# Design review: a nanobody against an Archaeoglobaceae thioredoxin domain protein

The starting design is a 113-residue nanobody that lays its CDR2 along a β-strand of the target, a thioredoxin domain protein from Archaeoglobaceae. Nothing here is measured in a lab: every structure and outcome is a computed prediction.

Target sequence: MIKAIVFTSDSCPYCRIFEKIVLNELKRKFPIEFEVVNISKNPDLAEKFNIEIVPTLILVKDGKVIGGFMGFSDLKTAEAAIKKQLKANCYGKCP

Starting design: DVQLQASGGGSVQAGGSLRLSCVASQNVSNFETLGWYRQVPGSQRERVALIIDRGTMYAGSVEGRFTISRDNAKNSIYLQMNNLKPEDSAVYYCRAASKGKYWGQGTQVTVSS

Folding the sequences together gives this model.
């Protein structure tokens, strides 16, 4: 099962913009789980995935990173990246 | 210790392409992350592209234009940079990380309008 983890922080205006403008639409378009993680409240998880910039979206399968993007990304760019990365990692389960 | 040698920088007009190479002194499959960073004078080094676990990640500003790859047989990682823009001008550094973090020396990329 592939899921998305979106890393944010307390003082991140671009994270709020990303969540409202980009993330909500990605949730509608892709049938995967999206989890939002605040790195100030979950430093261990951010360290595990070596998160250095927010917002960052990672795609995870079986505890391993299979893709994502770093920093703010508009909807068109984010959608194209996720679609490409899901297609590459579906092991015969994609259309 | 691990040594990384970066090359392939140069000058190119906007819209052009360059391919950066980085040769490691060890098998690149030994590292948890492999990547390219860039730095403009007076700024902090920023992440451009990563190979991590089974995937790749890109900064939003280069998504769709840059491609990171590796060749385990040649102990090398690459950055294919297409549709270059003046804001891509920087010194580019390769990096390999596991428990330790290792940097190559920089290679200059200059994109003129």
């Amino acid at each position: 099962m592939i899921k998305a983890i979106v890393f944010t922080s307390d003082s991140c205006p671009y994270c709020r913009i990303f969540e409202k403008i980009v993330l909500n639409e990605l949730k509608r378009k892709f049938p995967i789980e999206f989890e939002v993680v605040n790195i100030s409240k979950n430093p261990d998880l951010a360290e595990k995935f070596n998160i250095e910039i927010v917002p960052t979206l990672i795609l995870v399968k079986d505890g391993k990173v299979i893709g994502g993007f770093m920093g703010f990304s508009d909807l068109k760019t984010a959608e194209a990246a996720i679609k490409k990365q899901l297609k590459a990692n579906c092991y015969g389960k994609c259309p | 210790d691990v040594q990384l040698q970066a090359s392939g920088g140069g000058s190119v007009q906007a819209g052009g392409s360059l391919r950066l190479s980085c040769v490691a002194s060890q098998n690149v499959s030994n590292f948890e992350t492999l990547g390219w960073y860039r730095q403009v004078p007076g700024s902090q080094r920023e992440r451009v592209a990563l190979i991590i676990d089974r995937g790749t990640m890109y900064a939003g500003s280069v998504e769709g234009r840059f491609t990171i790859s590796r060749d385990n047989a040649k102990n090398s990682i690459y950055l294919q940079m297409n549709n270059l823009k003046p804001e891509d001008s920087a010194v580019y550094y390769c990096r390999a990380a596991s428990k330790g973090k290792y940097w190559g020396q920089g290679t200059q990329v200059t994109v003129s309008s």

Numbering is sequential along each chain and follows no antibody scheme.

Binder Asp53, Arg54 and Gly55 hydrogen-bond to the backbone of target Val65, while binder Tyr58 and Gly60 pair with the backbone of target Met70. Between these anchors, binder Met57 lies against target Ile58 and the stretch from Gly67 to Met70. From the framework, Arg47 forms a salt bridge with target Glu52, and Glu63 rests on the target helix at Thr77 and Ala81.

Each round is compared with the parent, the best design so far. All changes are to the binder.

## 1. T33H

The predicted call on T33H is no real difference. In CDR1, Thr33 has no steady contact with the target, and the longer histidine only grazes target Asn50, apparently too lightly to matter. The starting design remains the parent.

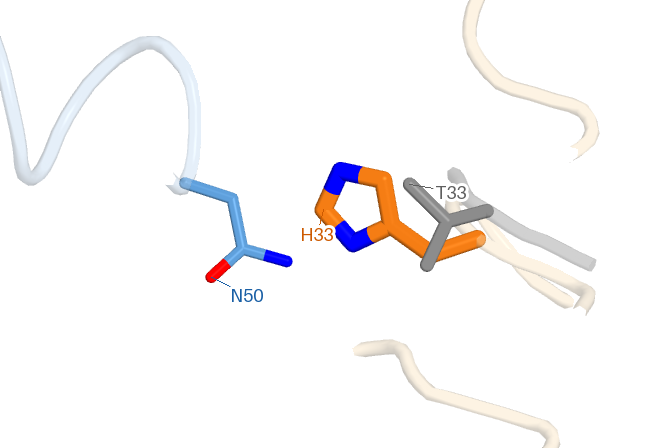
T33H near target Asn50, with the old side chain gray, the new one orange and the target's residues blue. The close-ups each come from a single predicted structure, whose polar contacts are dashed; the text follows the consensus of the predictions, so the two can differ.

## 2. D53S

Swapping in D53S is expected to leave a far weaker binder. Asp53 in CDR2 sits against target Lys64 and Val65 and bonds to the Val65 backbone. With serine, no reliable pose emerges. Serine may be too short for that bond, and it offers the nearby lysine no negative charge. Asp53 stays.

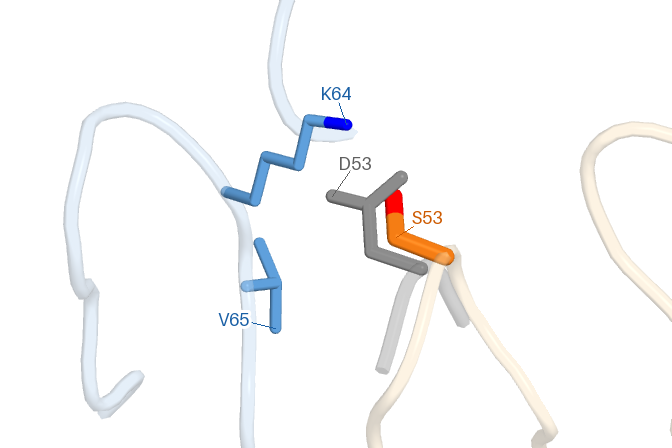
D53S beside target Lys64 and Val65.

## 3. G55L

G55L is noted as probably a much worse binder, by prediction. Gly55 in CDR2 pairs backbone to backbone with target Val65, whereas the leucine variant cannot be placed with confidence. So close an approach plausibly leaves no room for a branched side chain. The change is dropped.

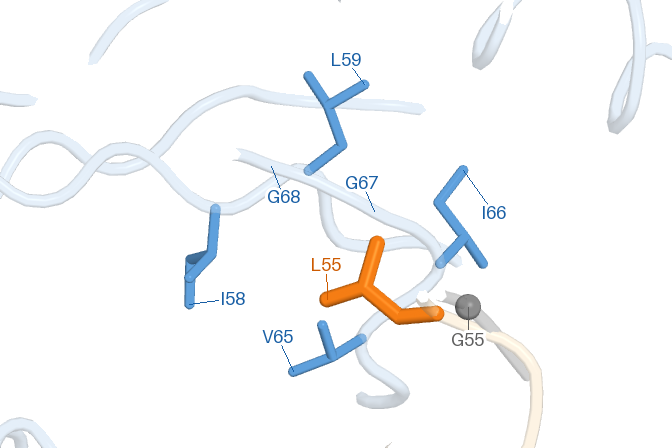
G55L laid onto the parent's pose, with target Ile58, Leu59 and Val65 through Gly68.

## 4. G55M

Under G55M, modelled binding is far worse. The parent's backbone pairing with target Val65 again gives way to an uncertain pose. Since flexible, unbranched methionine also fails, the site may need glycine's small size or its unusual backbone freedom. Gly55 stays.

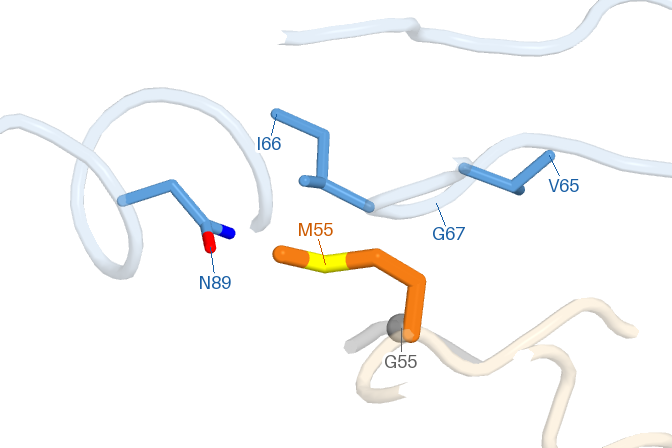
G55M laid onto the parent's pose, with target Val65, Ile66, Gly67 and Asn89.

## 5. R54G and A59I

Following R54G and A59I, the nanobody is predicted to bind more tightly. Both lie in CDR2. Gly54 gives up arginine's backbone bond to target Val65 and only brushes it, while Ile59 rests against target Met70, which alanine scarcely reaches.

Elsewhere, binder Thr33 meets target Asn50, binder Tyr37 hydrogen-bonds to target Glu52, and binder Ile52 reaches target Phe49. Binder Gly60 loses its backbone bond to target Met70. Better hydrophobic cover, a more pliable loop or both could be responsible, since neither change is tested alone. The pair goes forward in the new parent.

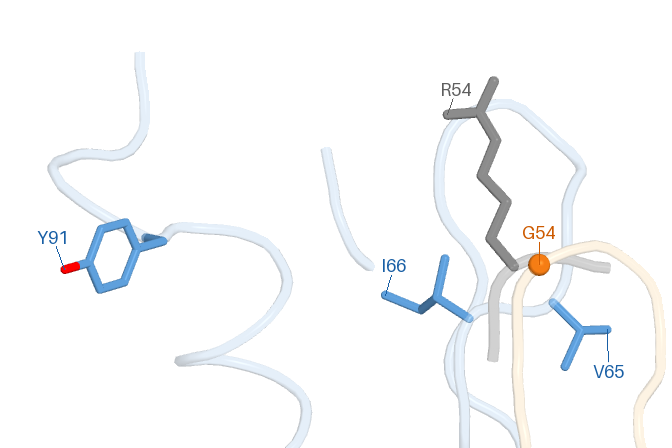
R54G with target Val65, Ile66 and Tyr91.

## 6. Y58S

The bottom line on Y58S is much poorer predicted binding. Tyrosine and serine make the same backbone bond from CDR2 to target Met70, so the contacts do not explain the loss. The large side chain may support the nanobody's own shape. Tyr58 stays.

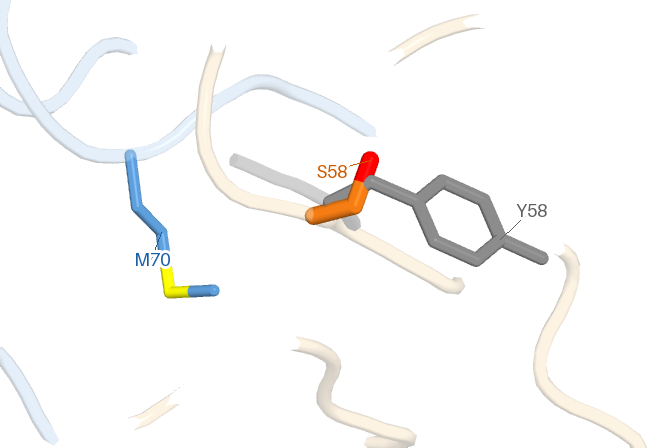
Y58S beside target Met70.

## 7. T33H

On this parent, the call on T33H is better predicted binding. Threonine and histidine both lie against target Asn50. The same change is neutral in round 1, where position 33 is barely within reach, so the larger ring may pay off only once round 5 has established that contact. His33 is carried forward.

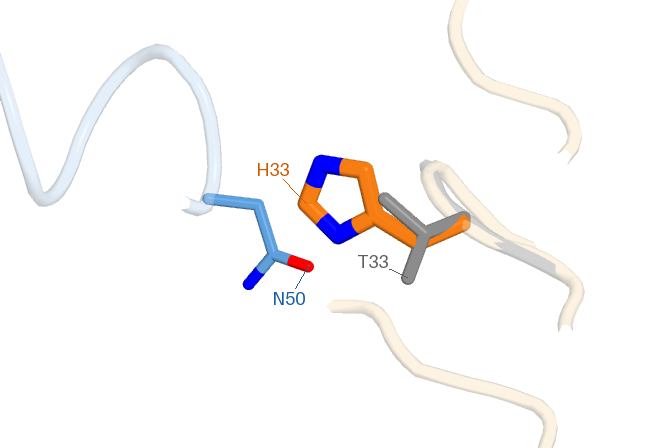
T33H beside target Asn50.

## 8. Y58F

Swapping in Y58F should, by prediction, weaken binding greatly. The backbone bond to target Met70 survives, but binder Leu50 loses Met70 and binder Ile52 loses target Phe49. With serine and phenylalanine both faring badly, the ring and its hydroxyl seem to be needed together, perhaps to position the surrounding residues. The parent is unchanged.

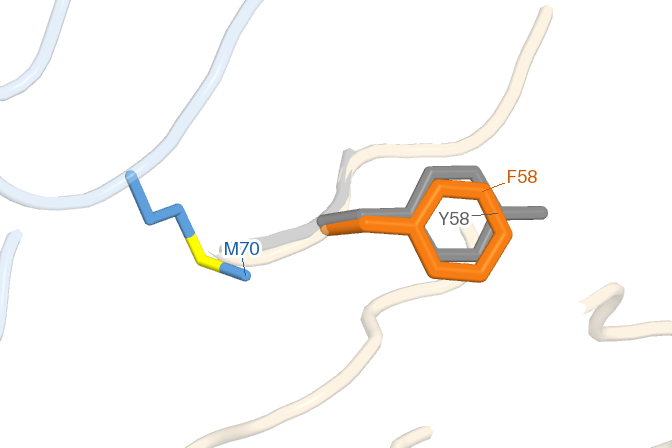
Y58F beside target Met70.

## 9. H33R and I59A

H33R with I59A is marked in the predictions as probably a far worse binder. In the parent, His33 touches target Asn50 and Ile59 covers target Met70, but the variant has no dependable placement. Arginine may fit poorly where histidine sits, and alanine removes hydrophobic surface, though their shares of the loss cannot be separated. Neither is kept.

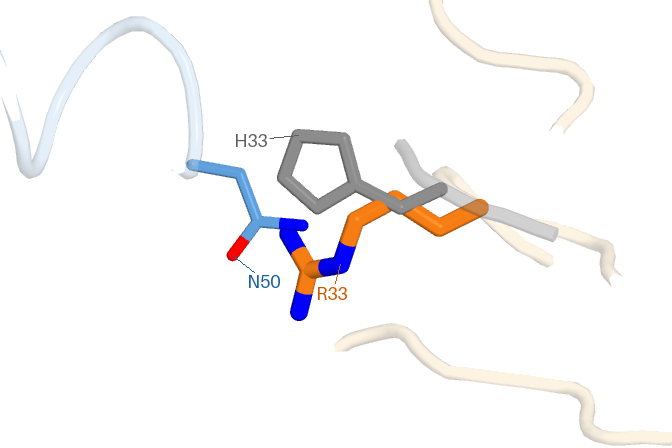
H33R near target Asn50.

## 10. G55L and M57S

Under G55L and M57S, computed binding is much worse. Gly55's bond to target Val65 and Met57's broad contact with the target strand give way to an unresolved pose. Leucine is already damaging alone in round 3, so the cost of serine is unknown, although it could hardly cover the surface that methionine does. Both are dropped.

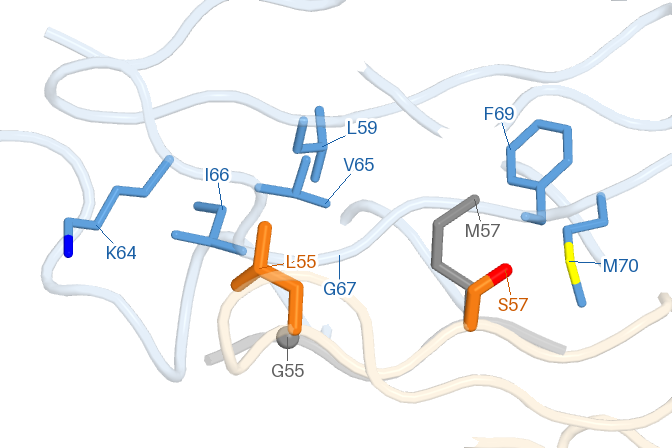
M57S and G55L laid onto the parent's pose, with target residues including Val65, Gly67, Phe69 and Met70.

## 11. I52F

Following I52F, the nanobody is expected to bind far less tightly. Ile52 in CDR2 nestles against target Phe49 and Val65, and with phenylalanine the complex has no convincing arrangement. Both residues are hydrophobic, which suggests that the rigid ring is the wrong size or shape for this spot. Ile52 stays.

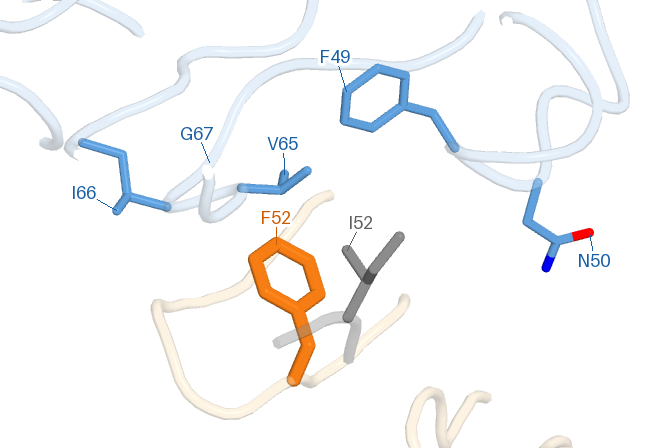
I52F with target Phe49, Asn50 and Val65 through Gly67.

## 12. L50D and I52L

For L50D with I52L, the bottom line is far poorer modelled binding. In CDR2, Asp50 still touches target Met70, but sets a charge against a nonpolar side chain that leucine probably suits better. Leu52 keeps target Val65 and loses Phe49, and binder Arg47 loses a hydrogen bond to target Asn50. Either change could be at fault, and neither goes forward.

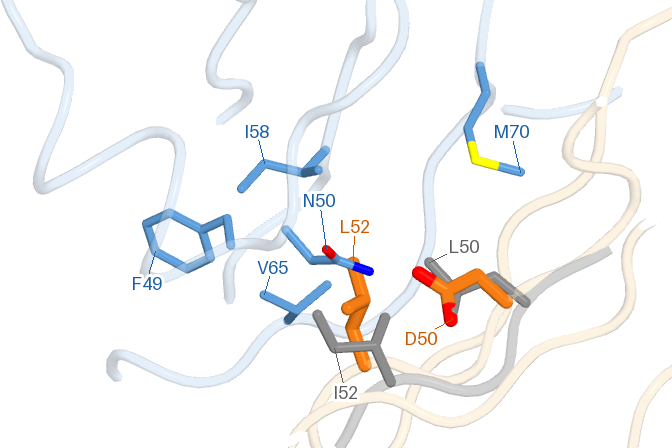
I52L and L50D with target Phe49, Asn50, Ile58, Val65 and Met70.

## 13. A97D

The computed call on A97D is better binding. Ala97 in CDR3 makes no lasting target contact, and aspartate just skims target Asn50. Binder Arg95 also loses a salt bridge to target Glu52, so these contacts do not readily explain the gain. An indirect effect on the polar groups around target Asn50 is possible. Asp97 joins the parent.

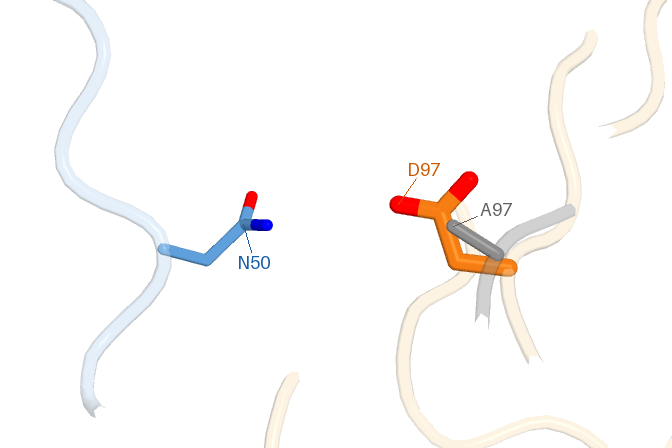
A97D near target Asn50.

## 14. M57F

Swapping in M57F is predicted to give a much weaker binder. At the centre of the CDR2 contact, phenylalanine keeps target Ile58, Gly67, Gly68 and Met70 but trades Phe69 for Val65. Binder Thr56 gains a backbone bond to target Gly68, while binder Asp53 loses target Lys64 and binder Glu63 loses target Ala81. Methionine can probably mould itself to this glycine-lined surface, whereas a ring may unseat contacts on either side. Met57 stays.

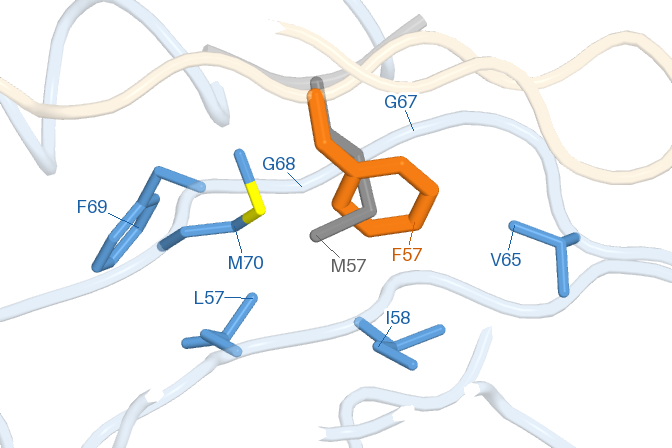
M57F with target Leu57, Ile58, Val65 and Gly67 through Met70.

## 15. D53F

The note on D53F is that it probably binds far worse, as modelled. Phenylalanine reaches target Lys48 and Phe49 and still touches Val65, but lacks aspartate's Lys64 contact and its bond to the Val65 backbone. Binder Tyr37 also stops resting against target Glu52. The added nonpolar contact seems a poor substitute for the polar anchor, and the change is dropped.

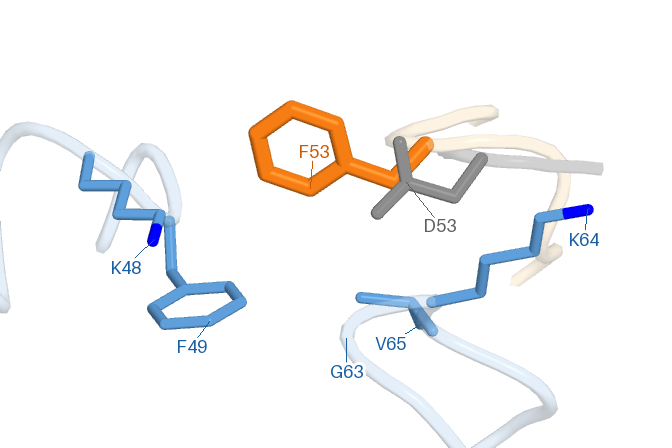
D53F with target Lys48, Phe49, Gly63, Lys64 and Val65.

## 16. H33T and D53N

Under H33T and D53N, expected binding is far worse. In this parent, His33 hydrogen-bonds to target Asn50, and threonine keeps the contact without the bond. Asn53 stays against target Lys64 but loses both the packing and the hydrogen bond with Val65. Asparagine is close to aspartate in size, hinting that charge matters, although the loss of histidine may contribute too. Neither is kept.

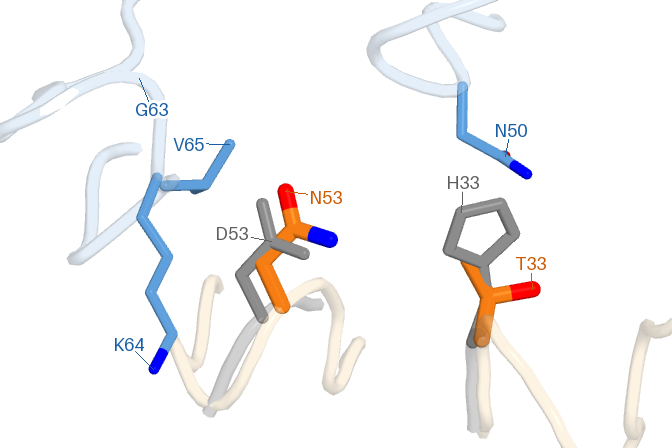
D53N and H33T with target Asn50, Gly63, Lys64 and Val65.

## The resulting design

The best design carries T33H, R54G, A59I and A97D. It is predicted to bind far better than the start, and its interface is modelled with confidence.

Final sequence: DVQLQASGGGSVQAGGSLRLSCVASQNVSNFEHLGWYRQVPGSQRERVALIIDGGTMYIGSVEGRFTISRDNAKNSIYLQMNNLKPEDSAVYYCRADSKGKYWGQGTQVTVSS

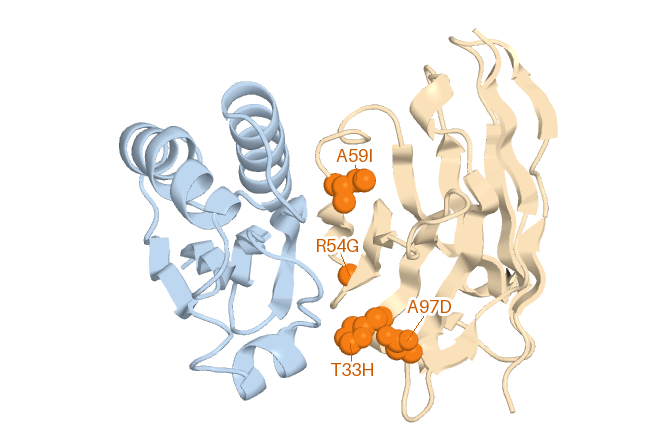
The whole final complex, with the target pale blue, the binder pale orange and the side chains that differ from the start as orange spheres.

## What this target wants from a binder

The predictions favor a CDR2 that fits closely along the target strand from Lys64 to Met70. At one end, they favor binder Asp53 as a polar anchor and Ile52 against target Phe49 and Val65. Flexible binder Met57 covers the middle. At the other end, aliphatic binder Leu50 and Ile59 meet target Met70, while binder Tyr58 bonds to its backbone. Glycine is preferred at binder position 55, and Gly54 and Ile59 are supported only as a pair.

Around target Asn50 and Glu52, the predictions favor polar partners: binder His33, Tyr37 and Arg47, with Asp97 at the edge. Histidine's benefit appears only after the CDR2 changes, so a neutral change can merit another try when the interface shifts.

They argue against bulk at binder position 55, phenylalanine at 52 or 57, and replacing Asp53 or Tyr58, and less certainly against a charge at 50. Even a change as small as removing the Tyr58 hydroxyl carries a large predicted cost.